Designing a minibinder against Listeria Lin2157

The target is the Lin2157 protein from Listeria, or possibly one domain of it: MVKVTYDGVYVLSVKEDVPAAGILHAGDLITEIDGQSFKSSQEFIDYIHSKKVGDTVKIKYKHGNKNEEASIKLTAIDKKGTPGIGITLVDDLEHHHHHH

The starting minibinder is: SVIEELYKMEKKIKNPEQRKRFKKFVKKAERLQKNGPDEDEGYKLDGVQVEVDGKYYYIFLYYV

Modelled complex:
Amino acid sequence: MVKVTYDGVYVLSVKEDVPAAGILHAGDLITEIDGQSFKSSQEFIDYIHSKKVGDTVKIKYKHGNKNEEASIKLTAIDKKGTPGIGITLVDDLEHHHHHH
Amino acid sequence: SVIEELYKMEKKIKNPEQRKRFKKFVKKAERLQKNGPDEDEGYKLDGVQVEVDGKYYYIFLYYV
Repeated sequence: MVKVTYDGVYVLSVKEDVPAAGILHAGDLITEIDGQSFKSSQEFIDYIHSKKVGDTVKIKYKHGNKNEEASIKLTAIDKKGTPGIGITLVDDLEHHHHHH
Repeated sequence: SVIEELYKMEKKIKNPEQRKRFKKFVKKAERLQKNGPDEDEGYKLDGVQVEVDGKYYYIFLYYV
């Protein structure tokens, strides 16, 4: 049985005109949101979708070798008004999903 | 970089159908890095399942 370890989600890109611009960068690894770790990208996304536009989330992330923390205000990321950060993510590349 | 790590993983995929599909996944990741998602793509942008070194990986691209 292979043990699975989830480190977080990698930032692929950040939209230019969102509060996260200049805070998060491509290559950053997000590890916590509002003081909670998450076990999958879906958990991270579901949490953000449960919030509202204008809410602030506290993100812990790694930028290079540095551990960083920032508060980011959620904005509408689509025409439906979905709350989001305005980033494209890629899942943990070393993650090993179910095998049973 | 993330893209470089994806290329490294691509080279380790032995199954030709999986490697071909993964190559398309990497191309999409590159496009998303340069241009962002189209407005009508939703939040689940792409996903692949591949076997590398006897381990199965499920890798996704999301917009949030």

All structures and binding outcomes here are computed predictions, and none comes from an experiment.

Once Y43I+V64F is introduced into the binder, the predicted interaction weakens sharply. In the starting design, the incumbent, Tyr43 hydrogen-bonds to target Gln42, and the terminal Val64 nestles among target Ile45, Ile48, Ile87 and Leu89. Phenylalanine may be too bulky there, but the variant cannot be placed reliably, so the cause is uncertain.

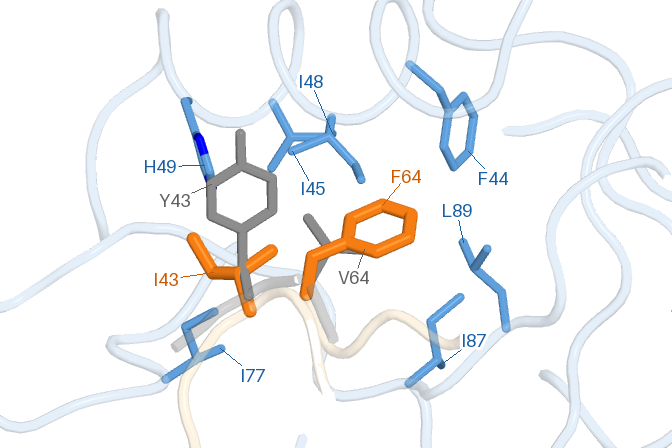
Y43I+V64F is shown with old side chains gray, new ones orange, and target residues, including Ile45, Ile48 and His49, blue. The close-ups each come from a single predicted structure, whose polar contacts are dashed; the description keeps to bonds found in a majority of the models.

The binder bearing A29Y+L61F is predicted to fall far short of the incumbent. Tyr29 in its second helix and Phe61 in its second strand both press against target Leu12, while binder Gln33 loses its hydrogen bond to that residue's backbone. The added bulk may crowd this patch.

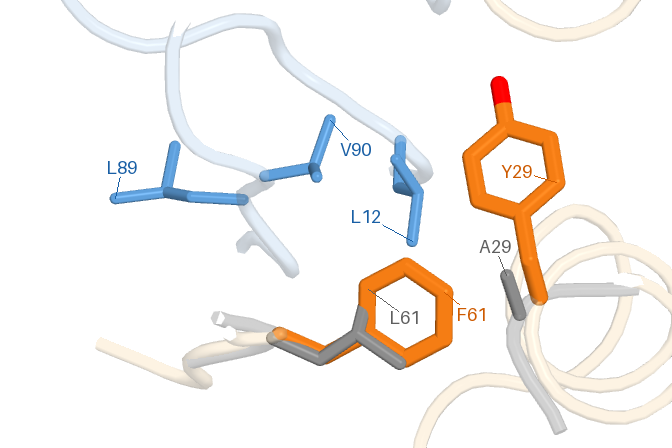
A29Y+L61F is shown with target Leu12, Leu89 and Val90.

With L45N+Y62E installed, the design is expected to prove an equivalent binder, and the incumbent stays. Binder position 45 gives up only a glancing contact. Glu62 loses the tyrosine's contact with target Ser41 but keeps the backbone pairing with target Leu89, which may matter more than the ring.

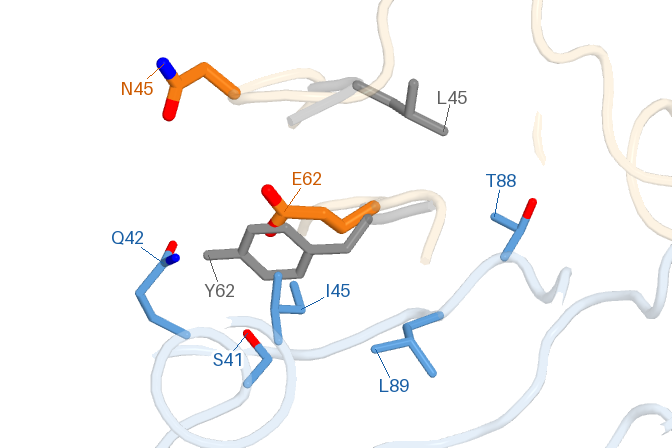
L45N+Y62E is shown with target Ser41, Ile45, Thr88 and Leu89.

As for Y57E+V64I, the binder ends up with about the same predicted affinity. Position 57 still only grazes the target's histidine tail. Ile64, branched and hydrophobic like valine, preserves the old contacts and also reaches target His49, without evident benefit.

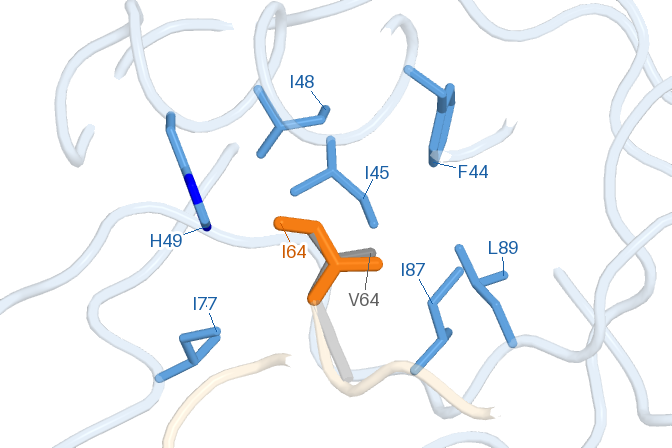
V64I is shown with target Ile45, Ile48, His49 and Ile87.

Y58L+Y63F, within the binder's second strand, has a neutral influence on modelled binding. Leu58 meets target His97. Without a hydroxyl, Phe63 loses the hydrogen bond to the backbone of target Ile77, yet still lies against target Lys15, Ile77, Gly86 and Ile87. The ring appears sufficient.

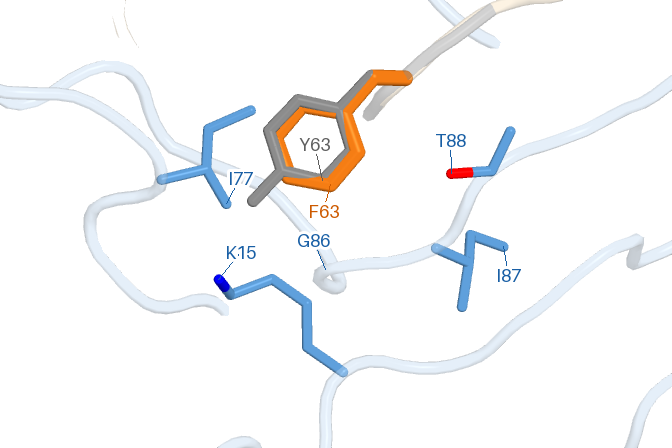
Y63F is shown with target Lys15, Ile77, Gly86 and Ile87.

In this binder, E5L+L61A reduces predicted binding. Position 5 in the first helix has little contact to lose, but Ala61 no longer reaches target Val90, and hydrogen bonds from binder Gln33, Tyr43 and Tyr63 disappear. Removing the leucine's hydrophobic support may loosen the wider interface.

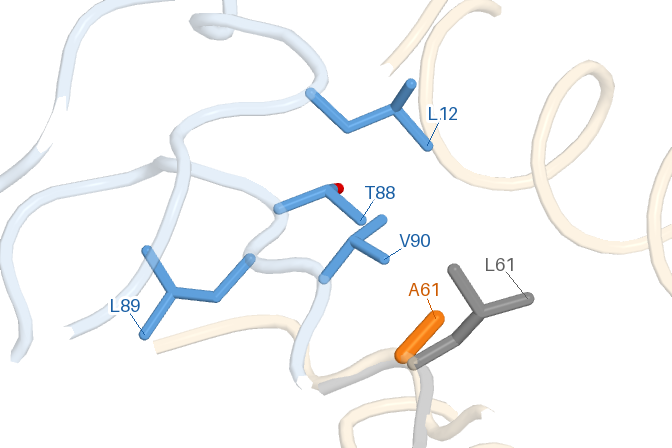
L61A is shown with target Leu12, Thr88, Leu89 and Val90.

Once E39Q+V64A is introduced, the computed interaction persists at about the same strength. Binder position 39 loses its salt bridge to target Lys79, but neighboring Asp40 takes it over. Ala64 gives up the valine's hydrophobic contacts while retaining backbone hydrogen bonds to target Ile85, Gly86 and Ile87, suggesting that the backbone anchors this end.

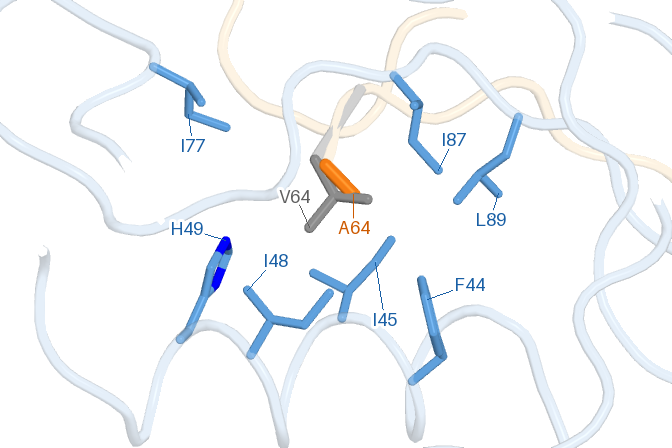
V64A is shown with target Ile45, Ile48, Ile87 and Leu89.

The binder bearing Y43L+Y63F is predicted to outperform the incumbent, and both changes are carried forward. Loop residue 43 leaves target Gln42, Ile45 and His49 for target Ile77, which binder Phe63 also touches, plausibly forming a hydrophobic cluster. The earlier neutral variant containing Y63F points toward Leu43, although neither change is tested alone.

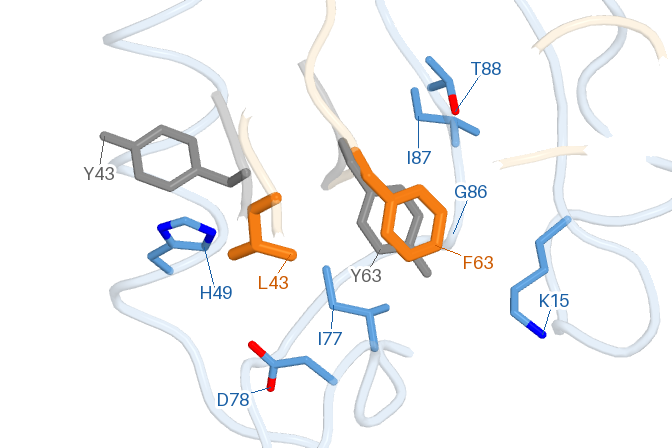
Y43L+Y63F is shown with target Lys15, His49 and Ile77.

With Q33W+L61I installed, the design is expected to prove inferior to the new incumbent. Binder Trp33 still touches target Leu12 but lacks the glutamine's hydrogen bond to its backbone. Ile61 keeps target Val90 and adds Leu12. Either the missing bond or the altered branching could be responsible.

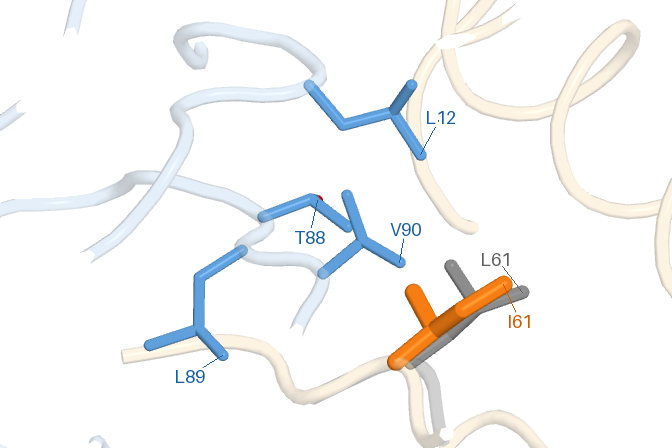
L61I is shown with target Leu12 and Val90.

As for L43F+K55Y, the binder ends up binding worse in the prediction. Phe43 keeps target Ile77 and adds His49 and Thr82, while Tyr55 rests on target His97, where the lysine only skimmed the tail. These added contacts do not explain the decline.

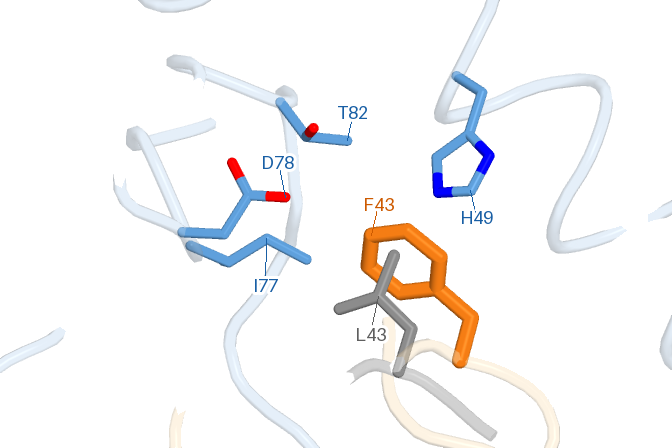
L43F is shown with target His49, Ile77 and Thr82.

I3V+A29K, within the binder's helices, strongly disfavors predicted binding. Both positions still touch target Leu12, but the binder shifts, and its Leu32 and Gln33 lose their hydrogen bonds to target Ser13 and Leu12. As with tyrosine earlier, a large residue at position 29 may not fit.

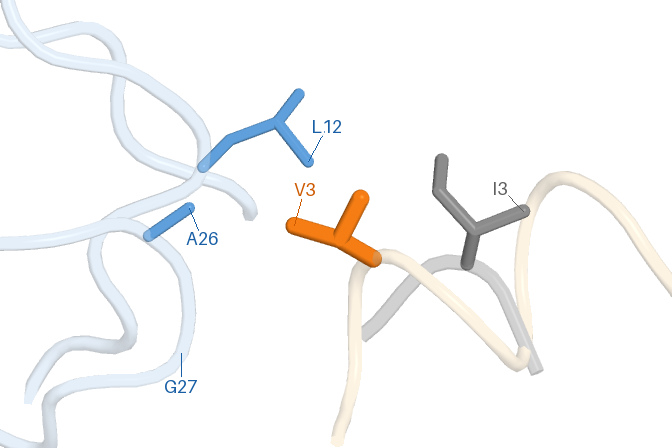
I3V is shown with target Leu12, Ala26 and Gly27.

In this binder, F60Y+F63G reduces computed binding. Tyr60 keeps the backbone pairing with target Asp91 but loses the phenylalanine's contacts with target Ser41 and Leu89. Gly63 has no side chain to cover target Lys15 and Ile77, and may also make the strand too flexible.

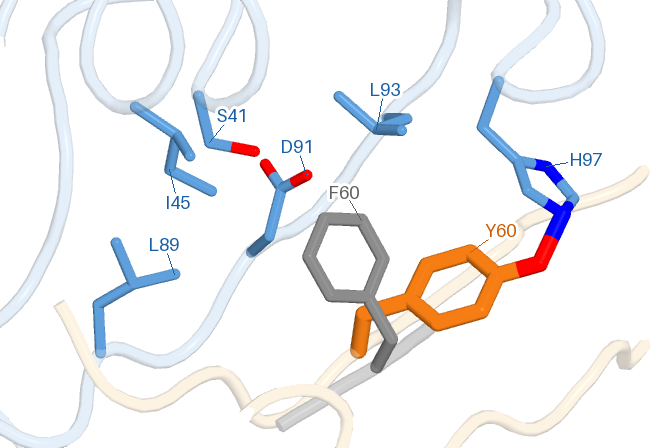
F60Y is shown with target Ser41, Leu89, Asp91 and Leu93.

Once P37A+F60Y is introduced, the modelled interaction weakens. Binder loop position 37 only brushes target Thr88 before and after, whereas Tyr60 again loses target Ser41 and Leu89. The repetition suggests that a hydroxyl suits this site poorly, though losing the rigid proline could contribute.

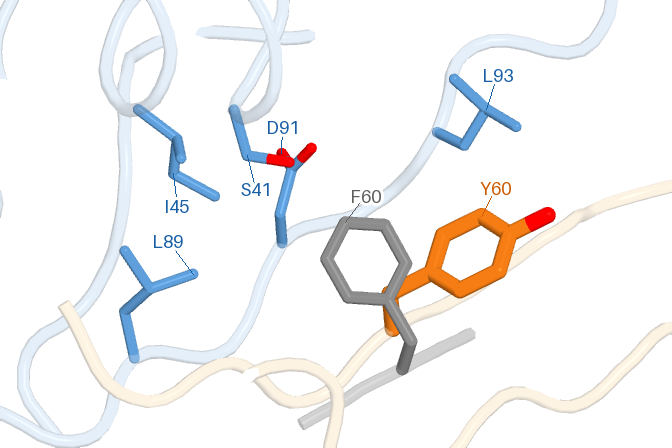
F60Y is shown with target Ser41, Ile45, Leu89 and Asp91.

The binder bearing L6I+F60N is predicted to underperform the incumbent by a wide margin. Position 6 makes no lasting target contact in either form. Asn60 gains a hydrogen bond to target Asp91, but this apparently cannot replace the ring's fit against target Ser41, Leu89 and Asp91. Binder Gln33 also loses its hydrogen bond.

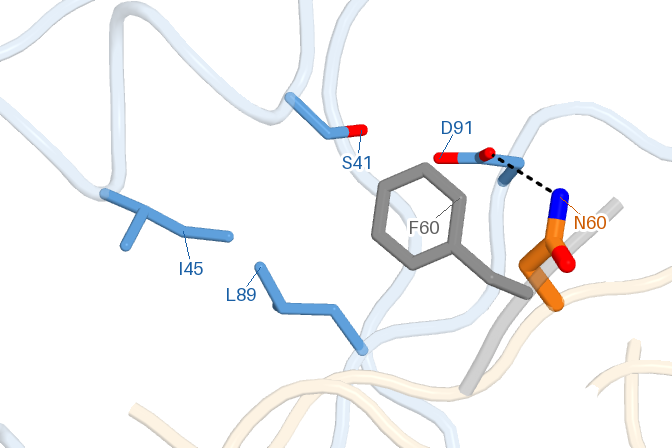
F60N is shown with target Ser41, Leu89 and Asp91.

With Q33N+Y56K installed, the design is expected to prove an equivalent binder, and the incumbent stays. Asn33 keeps an amide and, unlike tryptophan, the hydrogen bond to the backbone of target Leu12, which may explain the tolerance. Neither residue at binder position 56 engages the target consistently.

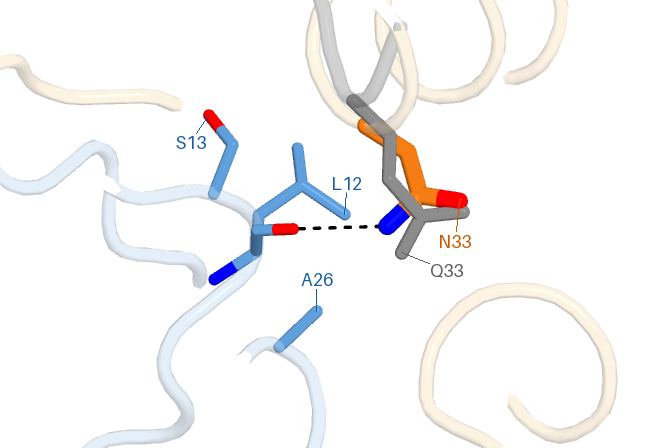
Q33N is shown with target Leu12, Ser13 and Ala26.

As for K55R+Y57H, the binder ends up with better predicted binding, and the variant becomes the incumbent. These strand positions previously had almost no target contact. Now Arg55 forms a salt bridge with target Glu94, His57 hydrogen-bonds to target Asp92, and binder Tyr56 pairs its backbone with target His95. Together the changes seem to complement this acidic stretch and extend the strand pairing.

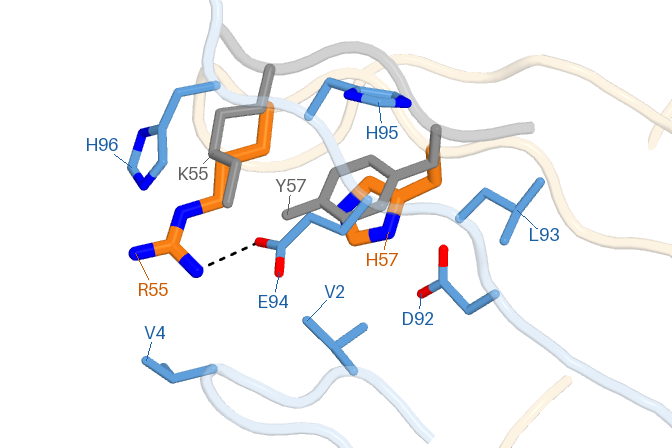
K55R+Y57H is shown with target Asp92, Glu94, His95 and His96.

In this binder, L6M+F63H reduces predicted binding. Met6 gains contact with target Val90. His63 stays against target Lys15, Ile77 and Gly86 but trades packing against target Ile87 for a hydrogen bond to its backbone, and binder Glu51 loses its bond to target His97. The more polar ring may suit this largely nonpolar surface less well.

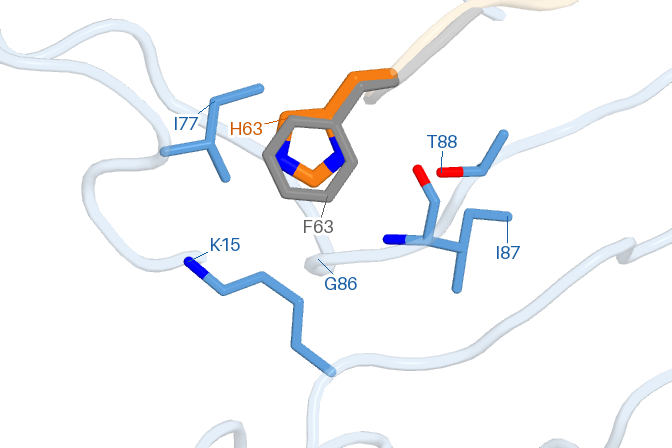
F63H is shown with target Lys15, Ile77, Gly86 and Ile87.

Once I59V+F63Y is introduced, the predicted affinity remains about the same, and the incumbent stays. Val59 still touches target Asp92, and Tyr63 covers the same surface as phenylalanine. Binder Glu51 again loses its hydrogen bond, which therefore seems dispensable.

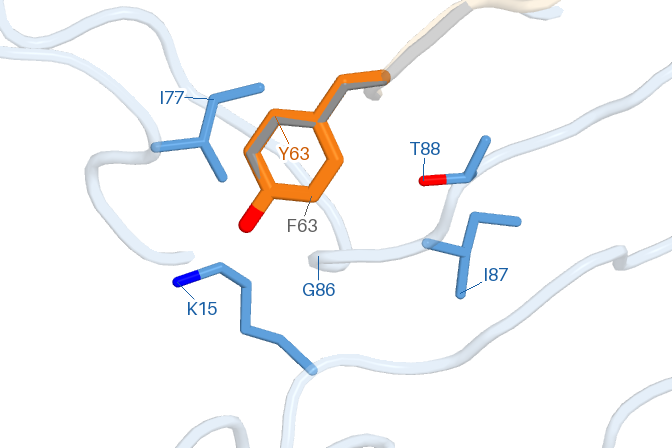
F63Y is shown with target Lys15, Ile77, Gly86 and Ile87.

The best design overall carries Y43L+K55R+Y57H+Y63F. It has a confidently modelled interface and is predicted to bind far better than the starting design.

Its sequence is: SVIEELYKMEKKIKNPEQRKRFKKFVKKAERLQKNGPDEDEGLKLDGVQVEVDGRYHYIFLYFV

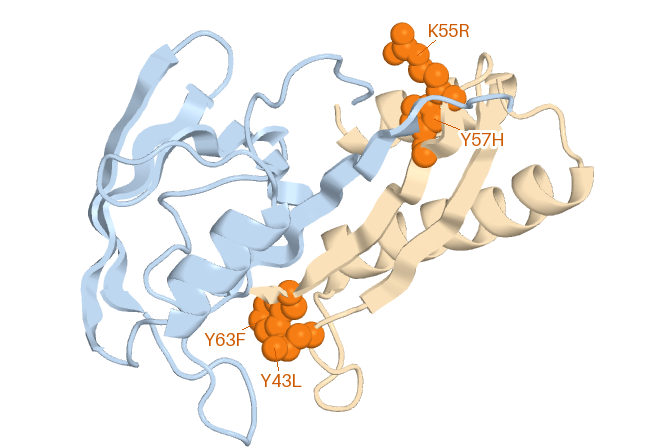
The final complex shows the target in pale blue and the binder in pale orange, with side chains that differ from the start as orange spheres.

Against this target, the predictions favor a binder strand that pairs its backbone along target Ile85 to His95. On that strand they favor phenylalanine at 60, leucine at 61 against target Val90, and phenylalanine or tyrosine at 63. Position 62 tolerates glutamate, and 64 accepts alanine, valine or isoleucine. Elsewhere in the binder they favor leucine at 43 beside target Ile77, along with a small residue at 29 and an amide at 33 beside target Leu12.

Binder Arg55 and His57 together suit target Glu94 and Asp92. However, Glu94 and the histidines after it appear to belong to a purification tag, so that predicted gain may not carry over to the untagged protein.

Because the changes come in pairs, these single-position preferences remain inferences. The predictions argue most consistently against bulk at binder position 29, polar groups at 60, replacing Leu61, and glycine or histidine at 63. They also suggest caution with tryptophan at 33 and phenylalanine at 43 or 64.